Client: The target is a DUF3870 domain-containing protein from Bacillota. Its site sets exposed isoleucines beside acidic side chains and open loop backbone, so a binder has to cover a greasy patch while satisfying the polar groups around it.

Target: MIGLKEYSDDTVYFISYAKLPAEIPAGNLHKVVGLGLIINKETGIIEDSSCTLLTEEAKDFLKQILIGHNLHENGIEPLVEKVKRRYHGLAQKAICVALKGTYERYHAWKEENHIK

Starting nanobody: EVQLVESGGGVVQPGGSLRLSCAASGFTGRIILMYWYRQAAGIERELIASINYDGTPSYVDSVKGRFTISRDNSENTMYLQMNSLRAEDTGLYYCAARELRRRETTLYWGQGTLVTVSS

Consultant: Every effect on binding here is a computed judgement, drawn from how a predicted structure's interface is rated, and neither structures nor outcomes are measured. Each mutant is built on the current lead and compared with it. Numbering runs sequentially along each chain, with no antibody scheme.

Client: Characterise the effect of R101L on binding.

Consultant: Binding is predicted to suffer. The binder's Arg101, in CDR3, has no stable partner on the target, and the leucine mutant cannot be placed reliably, so the contacts don't explain the loss.

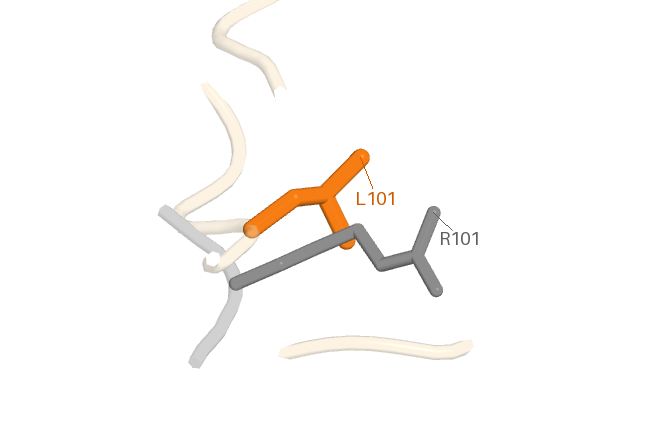
R101L, with the old side chain gray and the new one orange; target residues, blue in other close-ups, are too distant to be drawn. Dashes in these pictures mark polar contacts in a single prediction; a bond that most other predictions lack is treated as absent in the text.

Client: So if I introduce L33E, does binding go down?

Consultant: Yes, it is predicted to drop sharply. Leu33 in CDR1 rests against the target's Ile67 and Gly68. No dependable binding arrangement emerges with glutamate, probably because it brings a negative charge onto a nonpolar patch beside the target's Glu47.

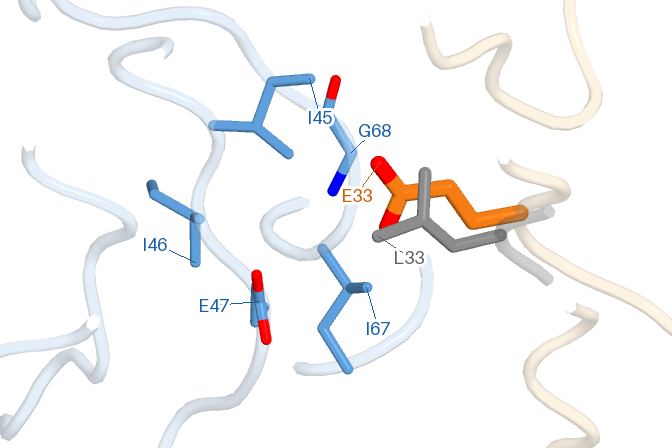
L33E, with target residues Ile45, Glu47, Ile67 and Gly68.

Client: Would you expect I32Y to help this binder engage the target?

Consultant: No, I'd expect it to hinder engagement. Ile32 in CDR1 lies against the target's Gln64 and Ile67. The tyrosine's placement is uncertain, but its ring may be too bulky for that spot at the end of a target helix.

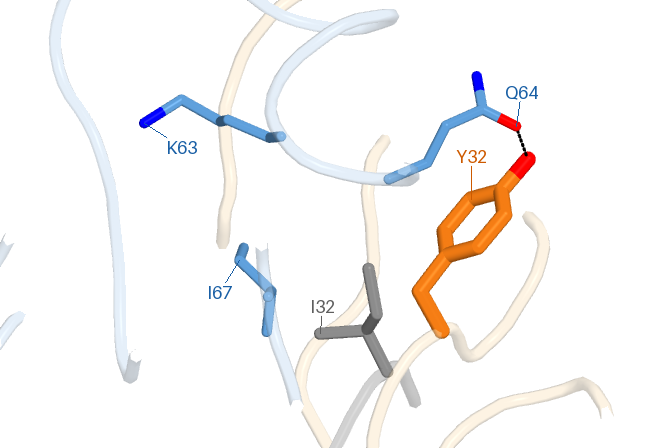
I32Y, with target residues Lys63, Gln64 and Ile67.

Client: Would L33V strengthen the binder's grip?

Consultant: No, the predicted grip weakens, and the complex is poorly defined. Valine is still hydrophobic, but it is shorter and branches close to the backbone, so it may not reach the target's Ile67 and Gly68 as leucine does.

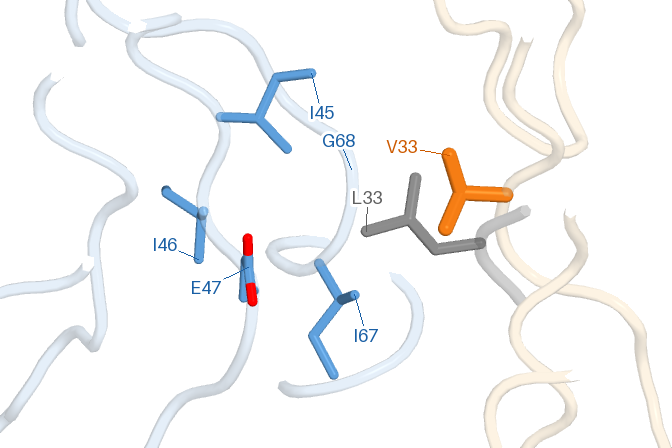
L33V, with target residues Ile45, Glu47, Ile67 and Gly68.

Client: What is the effect of S58E+R103K?

Consultant: Unfavourable, by prediction. Ser58 in CDR2 touches the target's Ile45 and hydrogen-bonds to its Asn70. Arg103 in CDR3 leans on the target's Glu56 and makes a backbone hydrogen bond to its Asp60. The mutant's contacts are unresolved, and neither swap can be blamed alone.

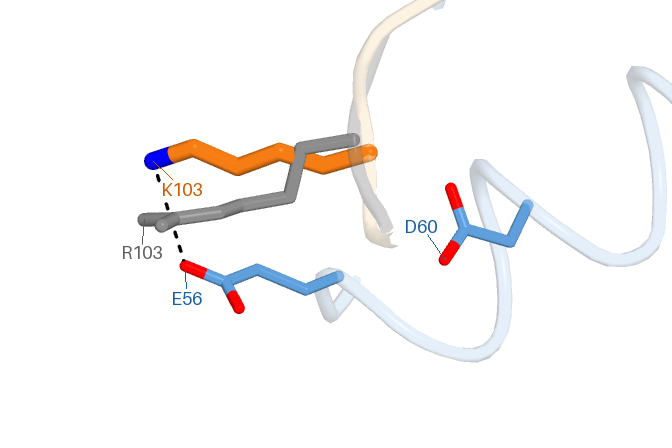
R103K, with target residues Glu56 and Asp60.

Client: If I introduce R98L, does binding go down or up?

Consultant: Computed binding goes down. Arg98 in CDR3 forms a salt bridge with the target's Glu47, hydrogen-bonds to its Glu6 backbone and lies against its Tyr7. Leucine can supply neither polar interaction, which likely explains why no convincing complex appears.

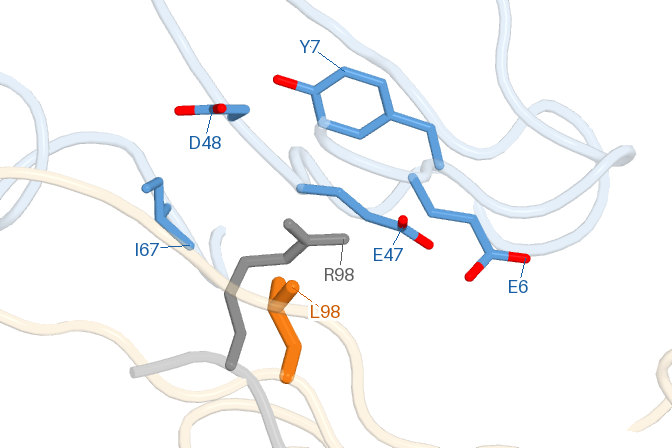
R98L, with target residues Glu6, Tyr7 and Glu47.

Client: Should L107Y help engagement?

Consultant: No, it is expected to hinder it. Leu107 in CDR3 pairs backbone to backbone with the target's Leu4. Tyrosine could make that hydrogen bond too, so its larger ring may be upsetting the local fit, though the modelled geometry is too uncertain to tell.

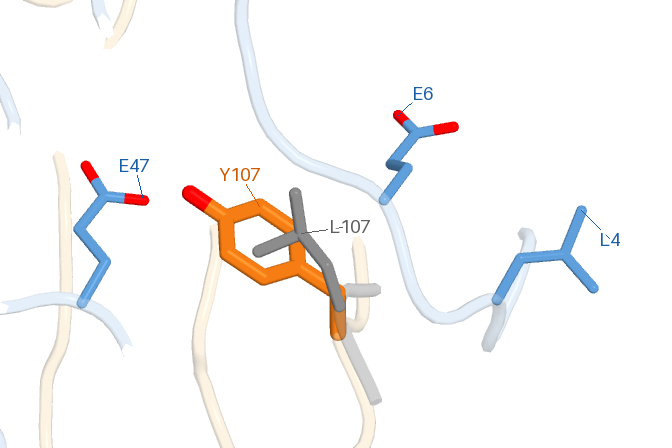
L107Y, with target residues Leu4, Glu6 and Glu47.

Client: Would I32A+S58T strengthen the grip?

Consultant: Yes, it strengthens predicted binding, and this mutant replaces the start as the current lead. Ala32 keeps the target's Ile67 but lets go of its Gln64. Thr58 retains serine's contacts with the target's Ile45 and Asn70 and also reaches its Thr43, plausibly through the added methyl group.

Elsewhere, the binder's Leu33 gains the target's Glu47, and its Trp109 gains the target's Leu4, while its Thr106 leaves the target's Gly3 and Leu4. This comparison cannot divide the credit between the swaps.

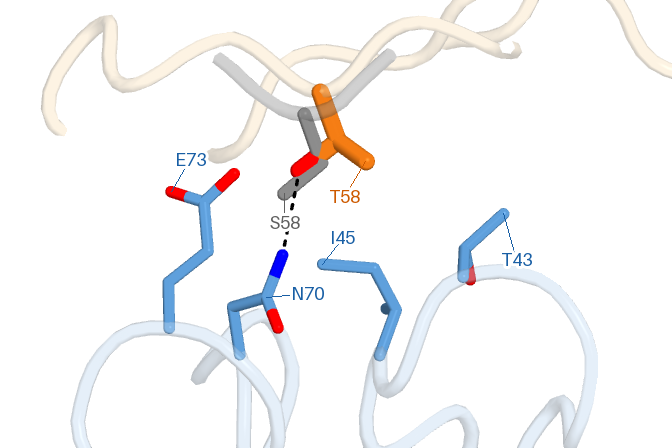
S58T, with target residues Thr43, Ile45 and Asn70.

Client: How would you characterise S50N+T105V?

Consultant: Predicted binding suffers badly, with no trustworthy placement. Ser50 in CDR2 only grazes the target's Ile45, while Thr105 in CDR3 sits against the target's Asp48 and hydrogen-bonds to it. Valine removes threonine's hydroxyl, and asparagine puts a larger polar group beside an isoleucine. Either or both could be responsible.

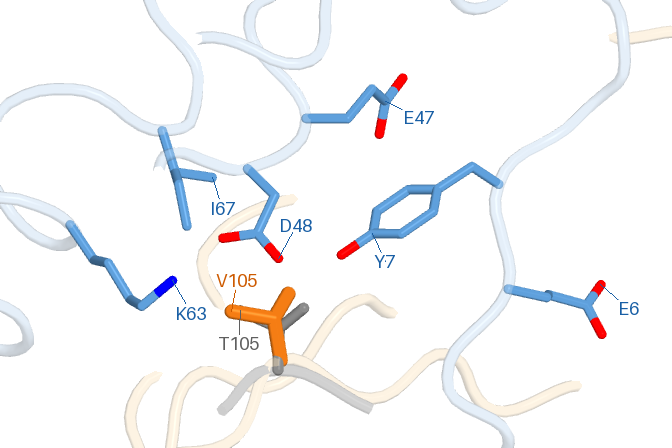
T105V, with target residues Glu47, Asp48 and Lys63.

Client: So if I introduce T58S, does binding fall?

Consultant: Yes, it is predicted to fall. Serine keeps the hydrogen bond to the target's Asn70 and the contact with its Ile45, but loses its Thr43. Since the binder's Ala32 is unchanged, this isolates position 58 and suggests that threonine's methyl adds useful packing. Thr58 stays.

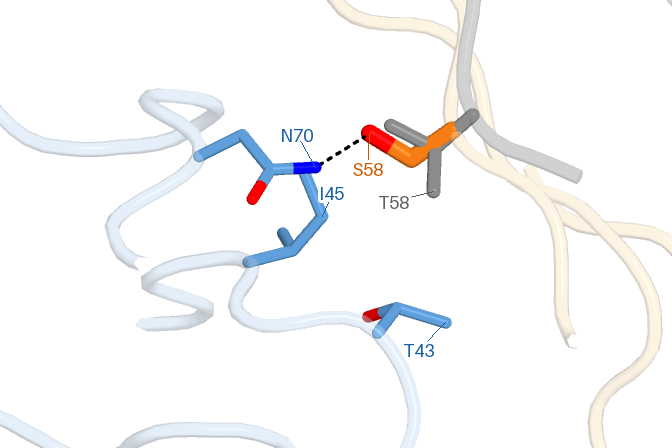
T58S, with target residues Thr43, Ile45 and Asn70.

Client: Would you expect L33W to help?

Consultant: No, I'd expect it to hinder engagement severely. In the current lead, Leu33 nestles among the target's Ile45, Glu47, Ile67 and Gly68. Tryptophan finds no clear seat and probably overfills the space. With valine and glutamate also losing, both size and hydrophobicity appear to matter.

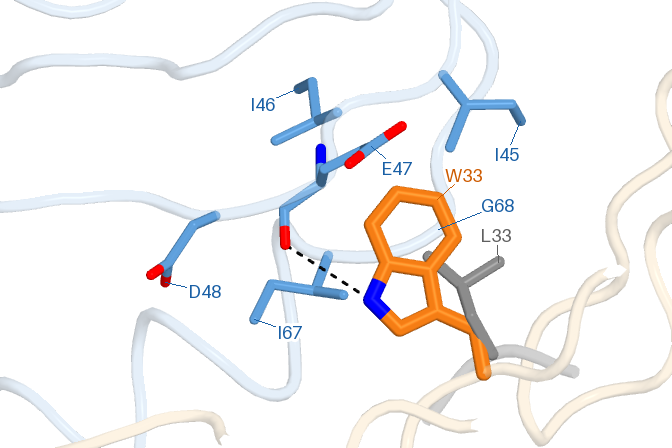
L33W, with target residues Ile45, Glu47, Ile67 and Gly68.

Client: Would S50V tighten the hold on the target?

Consultant: Yes, the modelled hold tightens, and Val50 joins the current lead. Like serine, it only brushes the target's Ile45, though a nonpolar side chain may suit that neighbour better. The binder's Tyr108 gains the target's Ile2, while its Ala32, Leu33 and Trp109 lose the target's Ile67, Gly68 and Leu4 respectively. The contacts alone don't account for the gain.

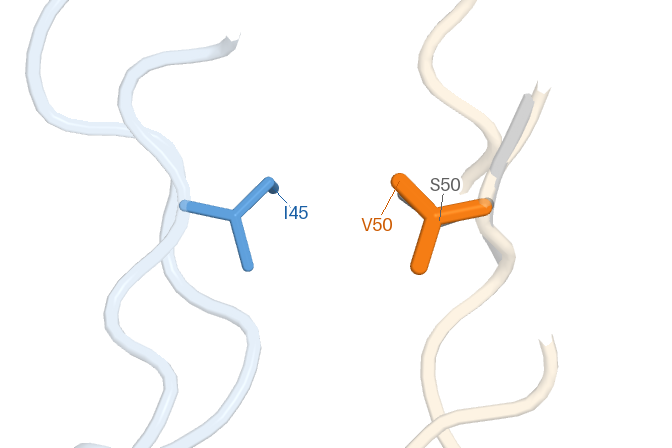
S50V, with target residue Ile45.

Client: Characterise the effect of N52G.

Consultant: Neutral: predicted binding is about the same, so the current lead keeps Asn52. This CDR2 residue touches the target's Gly68 and hydrogen-bonds to its backbone, whereas glycine makes no lasting contact. That bond may be worth little more than the bonds to water it replaces.

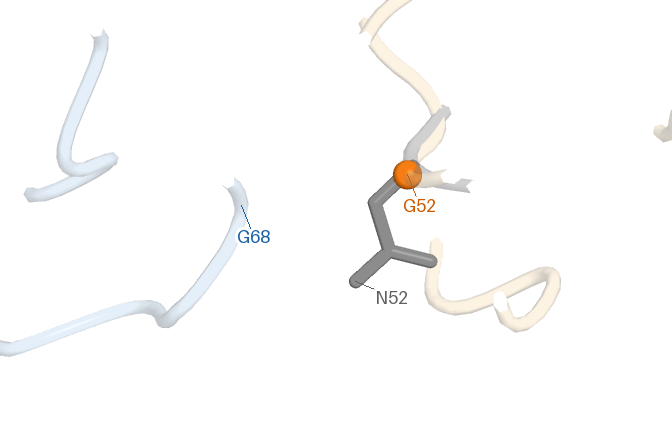
N52G, with target residue Gly68.

Client: If I put in T105Y, which way does binding go?

Consultant: Steeply down, in the prediction. Threonine offers a compact hydroxyl to the target's Asp48. Tyrosine, which cannot be positioned with any certainty, carries its hydroxyl beyond a large ring, so it probably overshoots that partner and crowds the site.

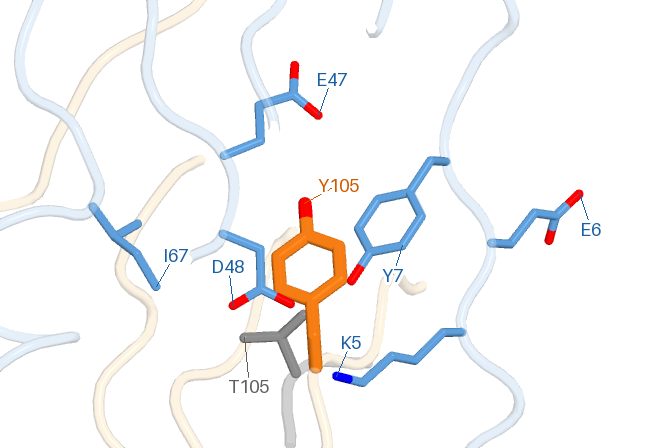
T105Y, with target residues Lys5, Tyr7, Glu47 and Asp48.

Client: Would R102Q+Y108Q help the binder engage?

Consultant: No, it is expected to hinder engagement greatly. In CDR3, Arg102 forms a salt bridge with the target's Glu57, while Gln102 merely skims its Asp60. The binder's Tyr108 covers the target's Met1, Ile2 and Gly3, while Gln108 holds nothing consistently. A charge pair and aromatic packing vanish together, so their costs can't be separated.

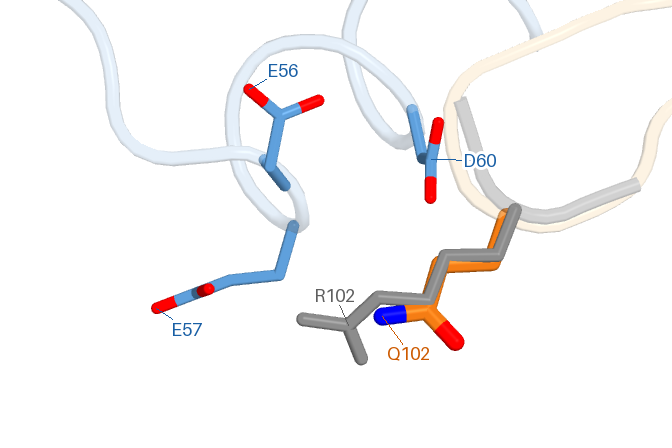
R102Q, with target residues Glu56, Glu57 and Asp60.

Client: Would R30Y strengthen the grip?

Consultant: No, computed binding stays roughly where it is, and the current lead stands. Arg30 in CDR1 has only a glancing contact with the target's Gln64, and tyrosine has no regular partner. The binder's Arg102 also loses the target's Glu57, and its Tyr108 loses the target's Ile2, suggesting that those particular contacts are dispensable.

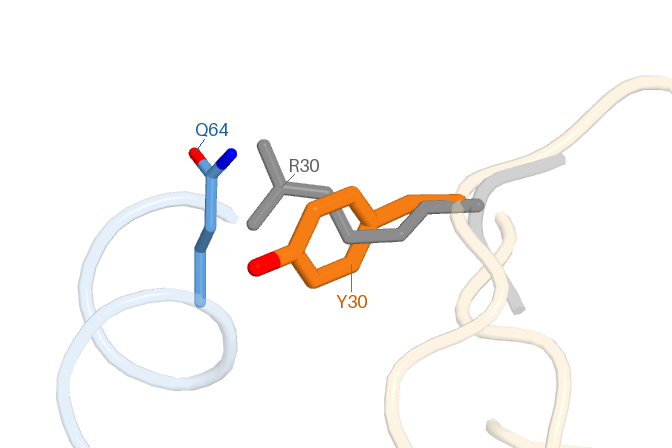
R30Y, with target residue Gln64.

Client: What effect does R103G have on binding?

Consultant: Predicted binding improves greatly, making this the current lead. Glycine gives up arginine's contact with the target's Glu56 but keeps the backbone hydrogen bond to its Asp60. The binder's Leu100 now meets that aspartate too, and its Thr105 gains a backbone hydrogen bond to the target's Lys5. Meanwhile, the binder's Thr58 loses its bond to the target's Asn70, and its Arg102 loses the bridge to the target's Glu57.

Glycine allows backbone angles that other residues resist, so it may let CDR3 settle more closely against the target.

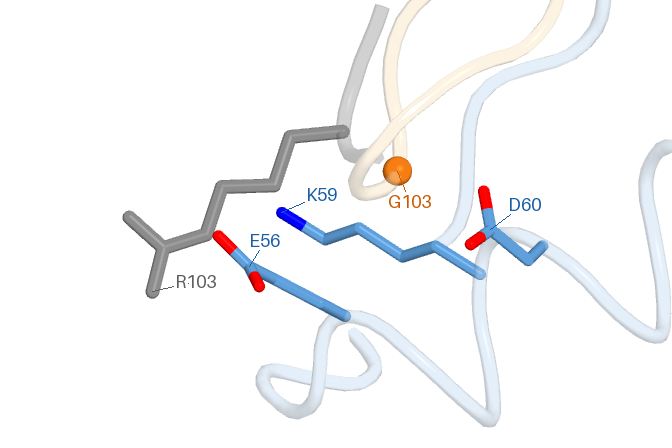
R103G, with target residues Glu56, Lys59 and Asp60.

Client: And if I introduce T106P, does binding go down?

Consultant: Yes, modelled binding drops. Thr106 in CDR3 lies along the target's Gly3 and Leu4 and hydrogen-bonds to its Lys5, but proline keeps only Gly3. The binder's Glu104 loses a salt bridge to that lysine, and its Leu4 and Leu100 part from the target's Met1 and Asp60 respectively.

The binder's Thr58, Arg102 and Thr105 pick up the target's Asn70, Glu57 and Lys63, apparently without compensating. Proline lacks a hydroxyl and a backbone NH, and its rigidity may shift the loop.

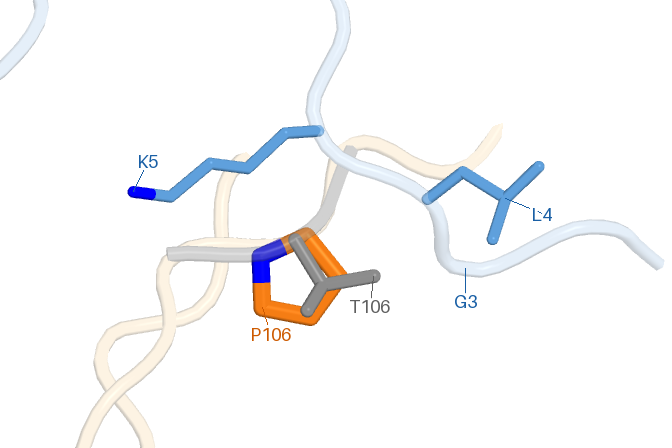
T106P, with target residues Gly3, Leu4 and Lys5.

Client: Which design ranks best overall?

Consultant: The one carrying I32A+S50V+S58T+R103G. Its predicted binding is far better than the start's, and its interface is modelled with confidence.

Final sequence: EVQLVESGGGVVQPGGSLRLSCAASGFTGRIALMYWYRQAAGIERELIAVINYDGTPTYVDSVKGRFTISRDNSENTMYLQMNSLRAEDTGLYYCAARELRRGETTLYWGQGTLVTVSS

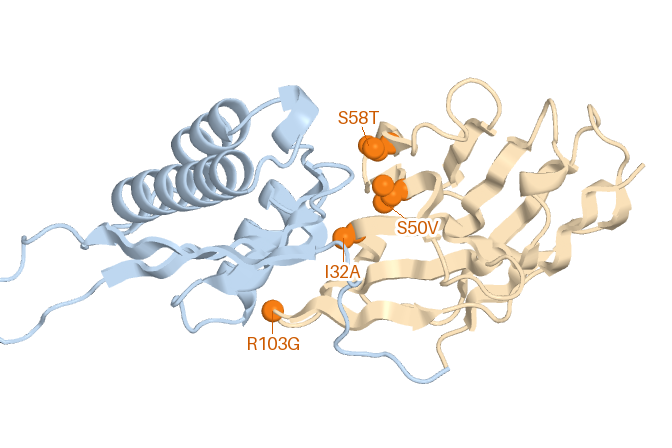
The final complex, with the target pale blue, the binder pale orange and the side chains that differ from the start as orange spheres.

Client: So what does this target want from a binder?

Consultant: Around the target's Ile45 and Ile67, the predictions favour modest nonpolar bulk from the binder: leucine at 33, valine at 50 and threonine at 58. Alanine is accommodated at 32, though its own benefit is not isolated. The target's acids are met by polar partners, with the binder's Arg98 and Tyr35 serving Glu47 and its Thr105 serving Asp48.

In CDR3, the predictions favour glycine at 103 beside the target's helix, with Thr106, Leu107 and Tyr108 following the target's N-terminal loop. Binder positions 30 and 52 look more forgiving. The predictions argue against an acidic, shorter or much larger residue at 33, tyrosine at 32, 105 or 107, leucine in place of Arg98 or Arg101, and proline at 106.